The target was a secretion system C-terminal sorting domain-containing protein from the FCB group.

Target sequence: MSISDDPPFASRYELGQNYPNPFNPITHIRFNIPETGNTKLTVFNIMGEAVANLIEELFQRGSYRELECGKMPTGVYFYRMESGNFTQTRKLLLVK

Starting nanobody, numbered sequentially along the chain: QVQLVEYGGGSVQAGGYLRLSCVASGSTDNILSMGWYRQAPGKERELVASIYSGGLTNYADSVKGRFTISRDNAKNTVYLQMNSLKPEDTAVYYCAAKLYFSTKPRYWGQGTQVTVSS

Predicted starting complex, target first:
Amino acid sequence: MSISDDPPFASRYELGQNYPNPFNPITHIRFNIPETGNTKLTVFNIMGEAVANLIEELFQRGSYRELECGKMPTGVYFYRMESGNFTQTRKLLLVK
Amino acid sequence: QVQLVEYGGGSVQAGGYLRLSCVASGSTDNILSMGWYRQAPGKERELVASIYSGGLTNYADSVKGRFTISRDNAKNTVYLQMNSLKPEDTAVYYCAAKLYFSTKPRYWGQGTQVTVSS
């Protein structure tokens, strides 16, 4: 059973919708990793260009929150999580 | 330019503890995360722990439950509390900072030696 140092239990992959959205100037992204593996979280502009690499490292099983995103100009962006065979993309809207 | 300076390395016996600190100075506004990496002789440098803006933390499996990363934003300082040290934790520990626009850490400290004897 988990003690205070363990990440919260996660039973499936999940990429949360950022909150707040729209945001100014900072938003938070939550995600779940049900098994330890290399995890990548990338932000793209509407041209499909990567503009931020928020995560690229090994993550152990858990539910994660409080990842900040906000170092970009005003606009519509997409963020994609990749971990193992899981891939999910969501839209975020920055209004400065 | 960001400058990172590590403090707190040293020698301890197995089961002991150490606390490392890393002070960041310079143009720190674009730092996405700070973390600790370690390199034992003959091995590749590996992530130990990272802490992101907003407070998210991540740990290597080999140190989870024994090490705690934390930060003091007022001092631009990141700490690594290392408990229940094992000889396998012996390595040079490096502080690193990753920027929003890089896939790998952009800035590195000079490293501090941690030696854990049986």
């Amino acid at each position: 059973m988990s003690i205070s140092d363990d990440p919260p239990f996660a039973s499936r992959y999940e990429l949360g919708q950022n909150y707040p959205n729209p945001f100014n100037p900072i938003t938070h992204i939550r995600f779940n990793i049900p098994e330890t593996g290399n995890t990548k979280l990338t932000v793209f502009n509407i041209m499909g260009e990567a503009v931020a690499n928020l995560i690229e490292e090994l993550f152990q099983r858990g539910s994660y929150r409080e990842l900040e995103c906000g170092k970009m100009p005003t606009g519509v962006y997409f963020y994609r999580m990749e971990s193992g065979n899981f891939t999910q993309t969501r839209k975020l809207l920055l209004v400065k | 330019q960001v400058q990172l300076v590590e403090y707190g390395g040293g020698s301890v016996q197995a089961g002991g503890y150490l606390r490392l600190s890393c002070v960041a100075s310079g143009s720190t506004d674009n730092i996405l995360s700070m973390g600790w990496y370690r390199q034992a002789p003959g091995k590749e440098r590996e992530l130990v722990a990272s802490i992101y803006s907003g407070g998210l933390t991540n740990y290597a499996d080999s140190v989870k439950g024994r090490f705690t990363i934390s930060r003091d934003n007022a001092k631009n300082t990141v700490y690594l509390q290392m408990n229940s040290l094992k000889p396998e934790d012996t390595a040079v520990y490096y502080c690193a900072a990753k920027l929003y626009f890089s896939t790998k850490p952009r800035y590195w400290g000079q490293g501090t030696q941690v030696t854990v004897s049986s």

All structures and binding effects were computed from modelled interfaces rather than measured.

The first mutant was N58W, in CDR2, where the asparagine hydrogen-bonded to target E57 and the L58 backbone and rested against F59. The swap sharply lowered predicted affinity. No reliable pose emerged, probably because a bulky indole could not reproduce the small amide's hydrogen bonds.

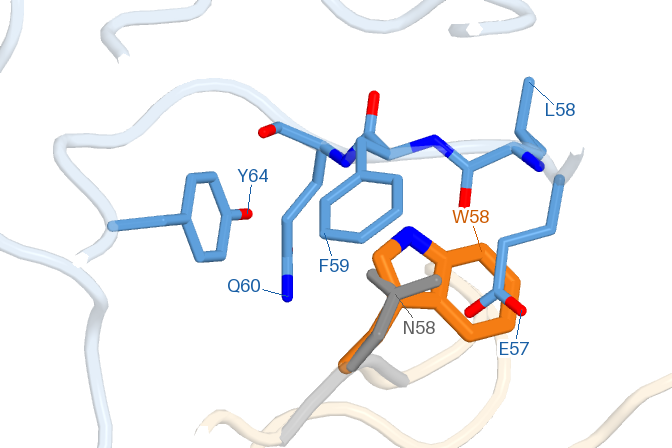
N58W is overlaid on the earlier pose near target E57, L58 and F59, with the old side chain gray, the new one orange and the target blue. Here and below, any dashes link polar atoms that lie close in one sampled model; only those that persist from model to model count as bonds in the text.

D29T/S50N/T103F changed all three CDRs. D29 had a backbone hydrogen bond to target K71, S50 bonded to target E57, and T103 lay against target N53. With these swaps, predicted binding declined. The complex could not be modelled confidently, and no single swap could be blamed.

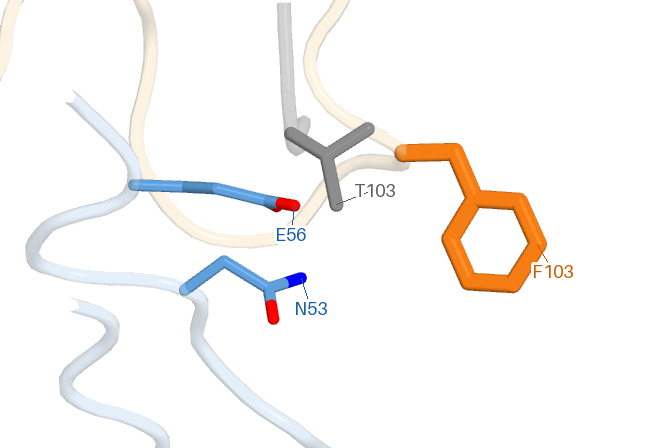
T103F is overlaid on the earlier pose beside target N53 and E56.

N58M put a flexible, nonpolar chain in place of the amide that bonded to target E57 and L58. Modelled engagement was reduced, and the pose was uncertain. Since methionine and tryptophan both fell short, the position seemed to need asparagine's polar contacts.

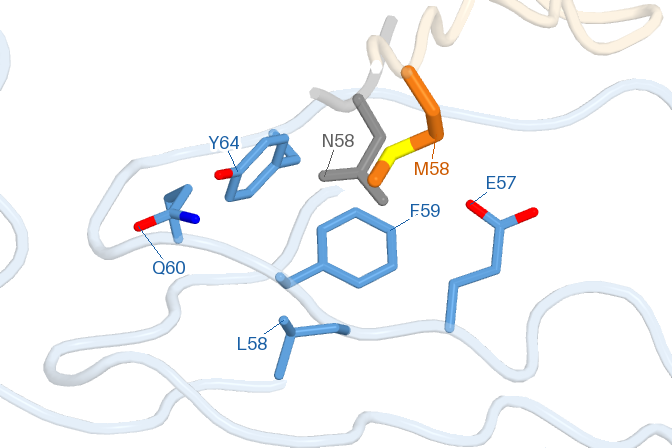
N58M is shown with target E57, L58 and F59.

S50H replaced the CDR2 serine that hydrogen-bonded to target E57. It was predicted to enhance affinity greatly and became the current lead. Histidine kept the bond and also pressed against E57, while binder Y52 stopped packing there. In CDR3, Y100 traded target L54 for C69 and G70, and F101 reached target M72. The gain may have reflected this wider resettling as much as the imidazole itself.

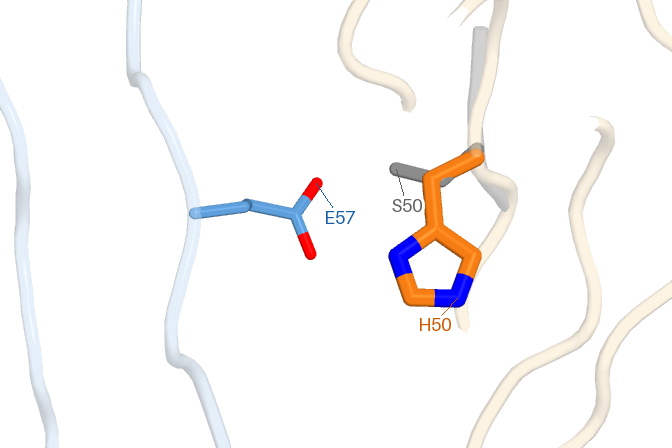
S50H is shown beside target E57.

Next came Y52H/Y100G/T103L. Y52 touched target I55, F59 and L67 and bonded to E57. Y100 covered target I26 and E68 through K71, bonding to E68, while T103 met target A50, V51 and N53. Together, the swaps appeared to disfavor binding strongly in the model. No dependable pose remained. Losing both tyrosines was a plausible cause, though their effects were not separated.

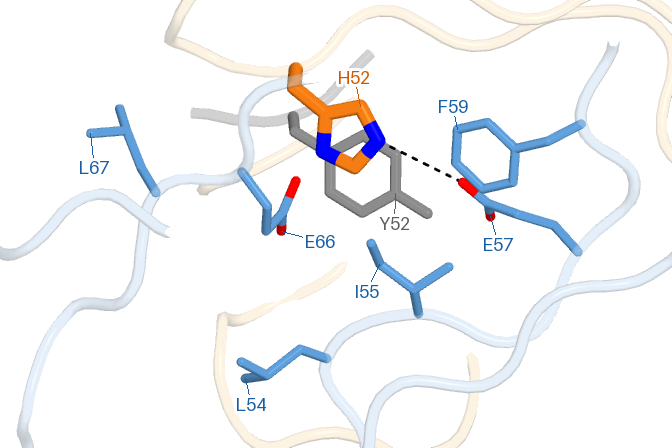
Y52H is shown among target I55, E57, F59 and L67.

Y100R alone exchanged the ring lying across target I26 and E68 through K71 for a long cation. This mutant was predicted to perform far worse than the current lead. Its placement was unresolved, suggesting that a possible charge pair with target E68 could not replace the ring's packing.

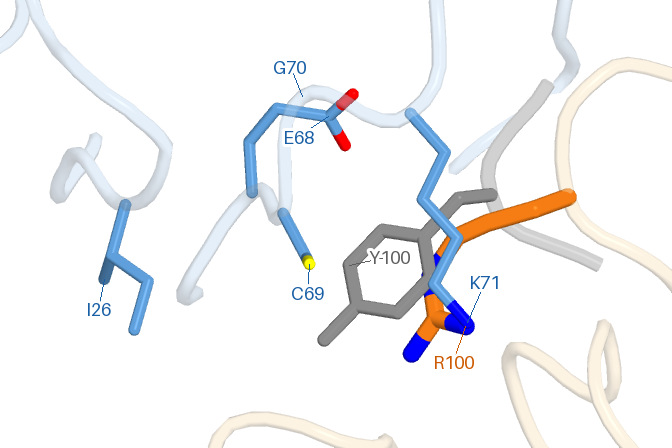
Y100R is shown with target I26, E68 and K71.

H50S/L56S/K98R altered the histidine on target E57, the CDR2 leucine nestled among target F31, F59, Y64 and L67, and the CDR3 lysine that touched target L54 and bonded to the N53 backbone. Computed affinity fell steeply. There was no trustworthy pose to inspect. Serine at 56 would leave a hydrophobic patch uncovered, but the other swaps may also have contributed.

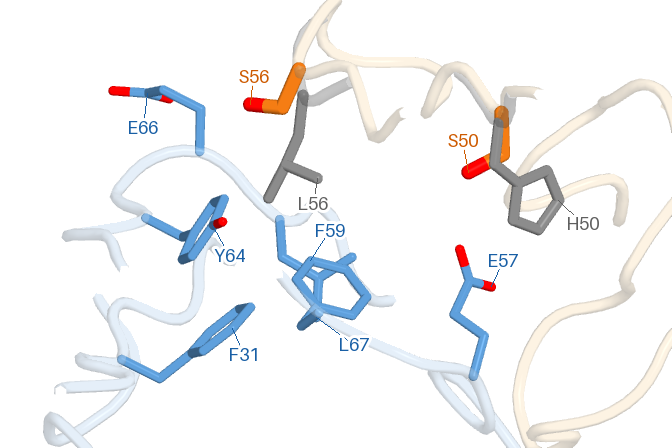
L56S and H50S are overlaid on the earlier pose near target F31, E57, F59, Y64 and L67.

L32F/K98R/Y100R combined a CDR1 swap, at a leucine touching target L54, with swaps at the CDR3 residues holding target N53 and the E68 region. Predicted binding weakened. The nanobody docked differently, with F32 on target P7 and Y64, R98 salt-bridged to target E57, and R100 on target P8. These contacts apparently did not make up for the original arrangement.

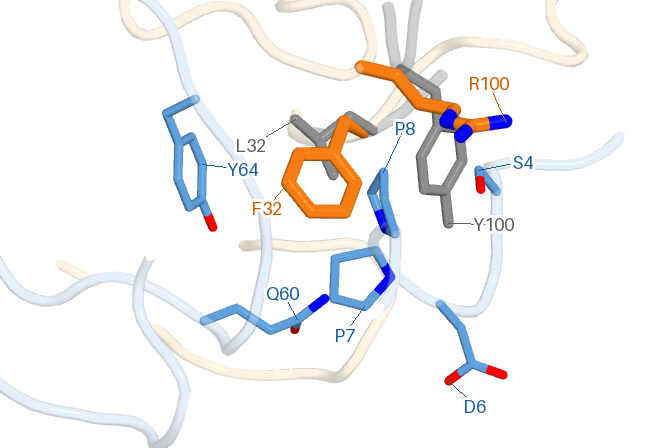
Y100R and L32F are shown near target P7, P8 and Y64, with the old binder overlaid on the new pose.

Y100E put an acid in place of the tyrosine that bonded to target E68 and lay against I26 and K71. Modelled engagement dropped far below that of the current lead, with no convincing pose. Repulsion from target E68 was possible, but arginine's similar result pointed to the missing ring as the shared problem.

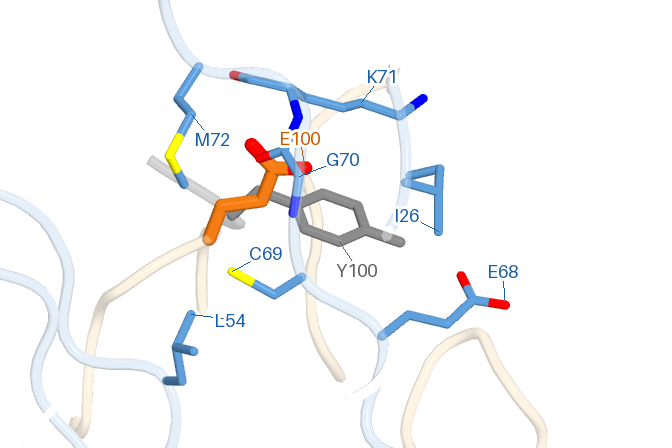
Y100E is overlaid on the earlier pose near target I26, E68 and K71.

T57R/K98V/Y100K changed a CDR2 threonine that only grazed target Y64, along with the lysine bonded to target N53 and the tyrosine bonded to target E68. The combination was predicted to reduce affinity greatly. It gave no settled pose, consistent with the other losses of Y100, although removing K98's hydrogen bond could also have mattered.

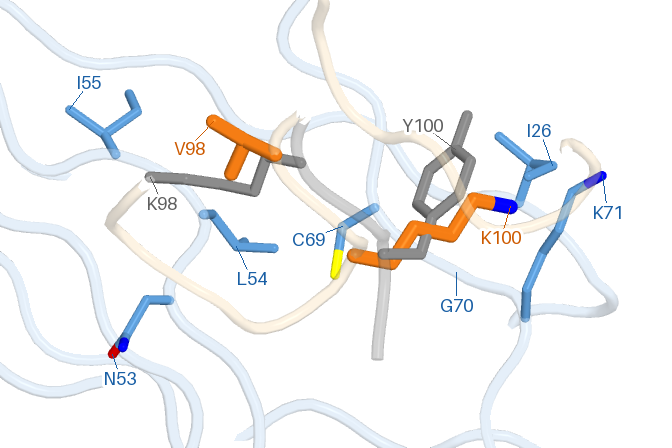
Y100K and K98V are overlaid on the earlier pose near target I26, N53, L54 and K71.

Y59K replaced a CDR2 tyrosine that merely brushed target Q60. On its own, it appeared to favor binding in the model, and it joined S50H in the current lead. K59 made a backbone hydrogen bond to target Q60, and binder N58 bonded to the Q60 backbone. L32 gained target E68, Y100 lost target G70, and T103 packed against target N53 instead of bonding to it. The benefit probably came from better seating of the loop, since lysine formed no salt bridge.

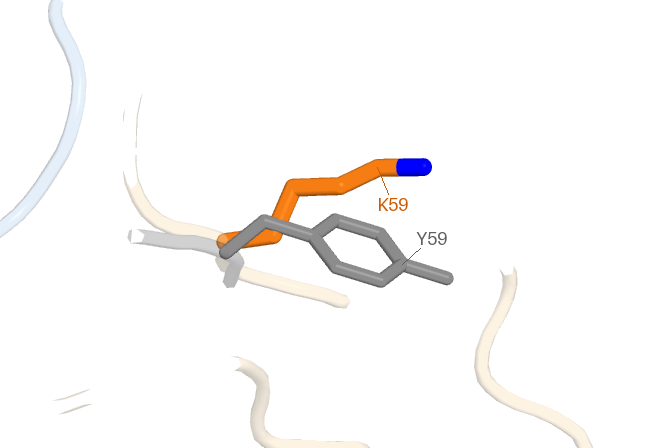
Y59K is shown with no target residue close enough to draw.

T103Y enlarged the threonine sitting against target A50 through N53. The mutant was predicted to perform far worse than the current lead. Tyrosine only skimmed target A50 and N53, while binder N58 and K98 lost their bonds to the target Q60 and N53 backbones. The ring was probably too large to lie close to this strand.

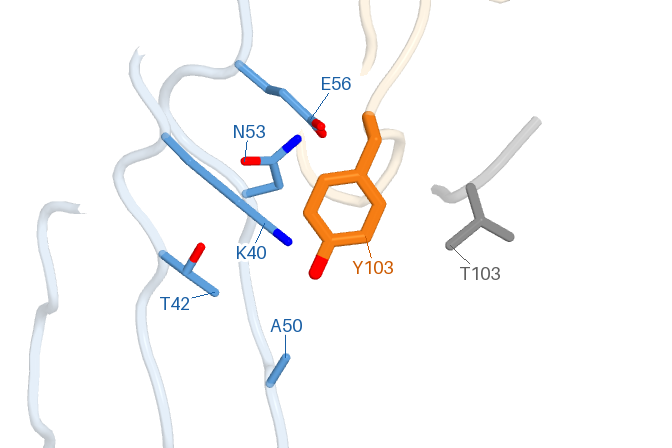
T103Y is shown near target A50 and N53, with the old binder overlaid on the new pose.

L99Y changed a CDR3 leucine with no persistent target contact. Predicted affinity stayed about the same, and the swap was not kept. Tyrosine also made no lasting contact, which likely explained the tolerance. Bonds appeared from binder S53 to target E68 and from binder T103 to target N53, without evident benefit.

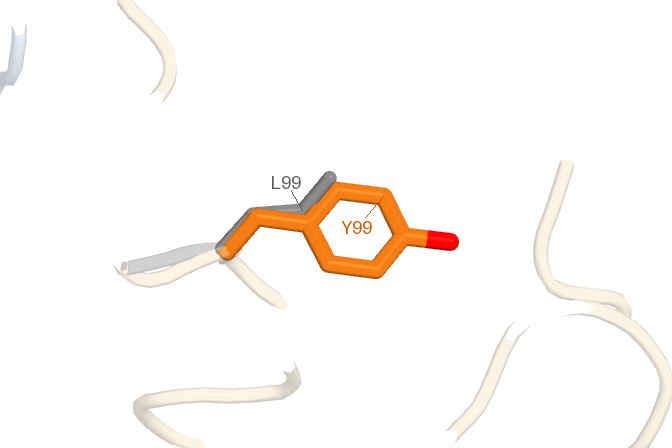
L99Y is shown with no target residue within drawing range.

F101Y added a hydroxyl to the CDR3 ring resting on target V51, M72 and P73. Predicted binding declined sharply. Tyrosine made only glancing contact with target V51 through N53, and neighboring Y100 lost target I26 and its bond to E68. New contacts from binder S53 and L56 did not compensate. The hydroxyl probably suited this nonpolar site poorly and displaced the loop.

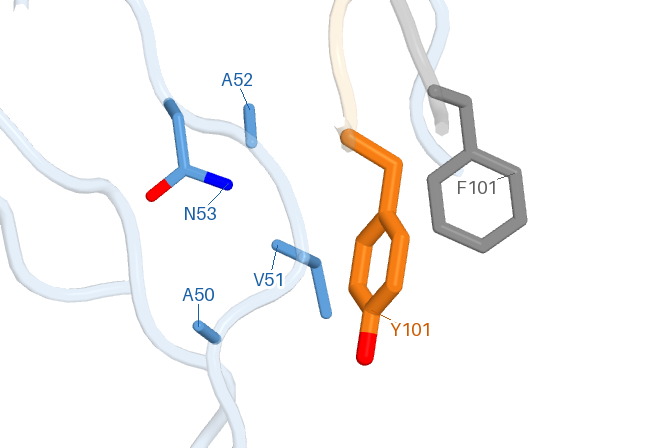
F101Y is shown near target V51, A52 and N53, with the old binder overlaid on the new pose.

S53E/G54V/Y100F changed two small CDR2 residues at the fringe of target E66 and E68, plus the tyrosine bonded to E68. Modelled engagement was greatly reduced. E53 brought a negative charge close to target E68, V54 found no steady partner, and F100 kept target E68 and K71 but lost I26 and the hydrogen bond. Repulsion and the missing hydroxyl were both plausible causes.

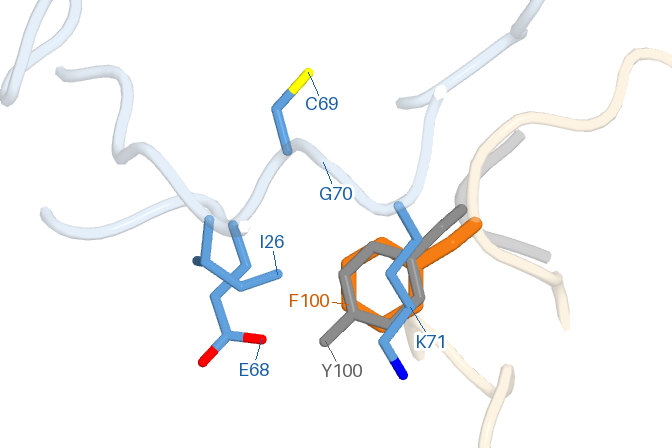
Y100F is shown with target I26, E68 and K71.

H50S/Y52F/T103I changed two residues that bonded to target E57, of which Y52 also touched I55, F59 and L67, and the threonine on target A50 through N53. The set was predicted to enhance affinity and became the current lead. S50 kept the E57 bond, while F52 gave up its own but packed against E57 and the same hydrophobic trio. I103 covered target A50 through A52, and binder S53 bonded to target E68. Better nonpolar packing may have made histidine dispensable, but no swap could be credited alone.

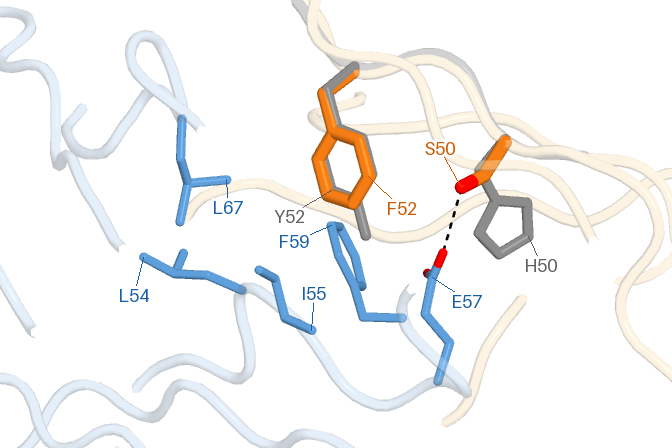
Y52F and H50S are shown with target I55, E57, F59 and L67.

F101Y was then made in this background, where phenylalanine still rested on target V51, M72 and P73. It again appeared to disfavor binding strongly in the model. This time no credible pose emerged, reinforcing the inference that the site preferred a purely nonpolar ring.

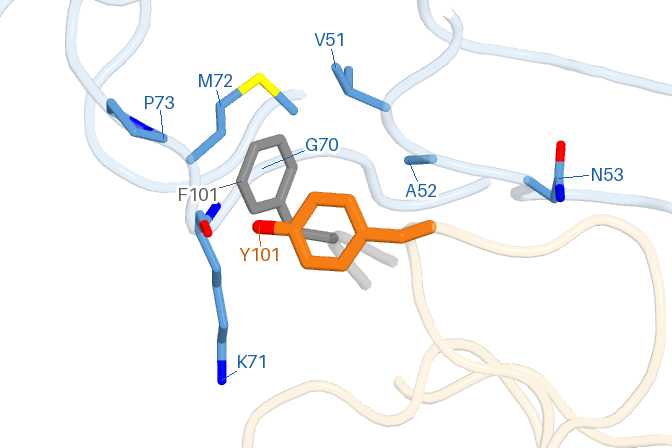
F101Y is overlaid on the earlier pose near target V51, M72 and P73.

The best design carried Y52F/Y59K/T103I, with position 50 back to serine. It was predicted to bind far better than the start, through a confidently modelled interface.

Final nanobody: QVQLVEYGGGSVQAGGYLRLSCVASGSTDNILSMGWYRQAPGKERELVASIFSGGLTNKADSVKGRFTISRDNAKNTVYLQMNSLKPEDTAVYYCAAKLYFSIKPRYWGQGTQVTVSS

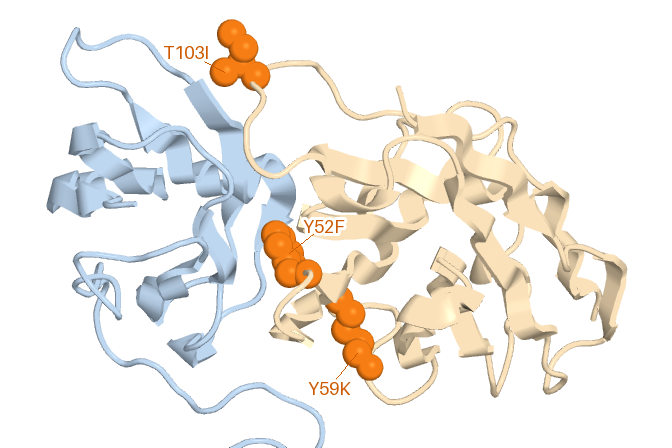
The final complex is shown with the target pale blue, the binder pale orange and side chains that differ from the start as orange spheres.

Overall, the predictions favored hydrophobic packing bordered by specific hydrogen bonds. In CDR2, F52 and L56 covered the target's F31, I55, F59, Y64 and L67, though neither was tested alone. Serine or histidine at 50 bonded to target E57, with histidine preferred before positions 52 and 103 changed. Asparagine was favored at 58, holding target E57 and the nearby backbone, and lysine outperformed tyrosine at 59. In the final model, binder R106 and K64 also formed salt bridges with target E57 and D6, respectively.

In CDR3, the predictions favored tyrosine at 100 against target I26, E68 and K71, phenylalanine at 101 against target V51, M72 and P73, and a compact, branched side chain at 103 along target A50 through A52. Binder K98 and S102 added hydrogen bonds to the target backbone, while position 99 tolerated tyrosine. The models argued against nonpolar replacements at 58, either charge at 100, a hydroxyl at 101, aromatic bulk at 103 and, less certainly, an acid facing target E68.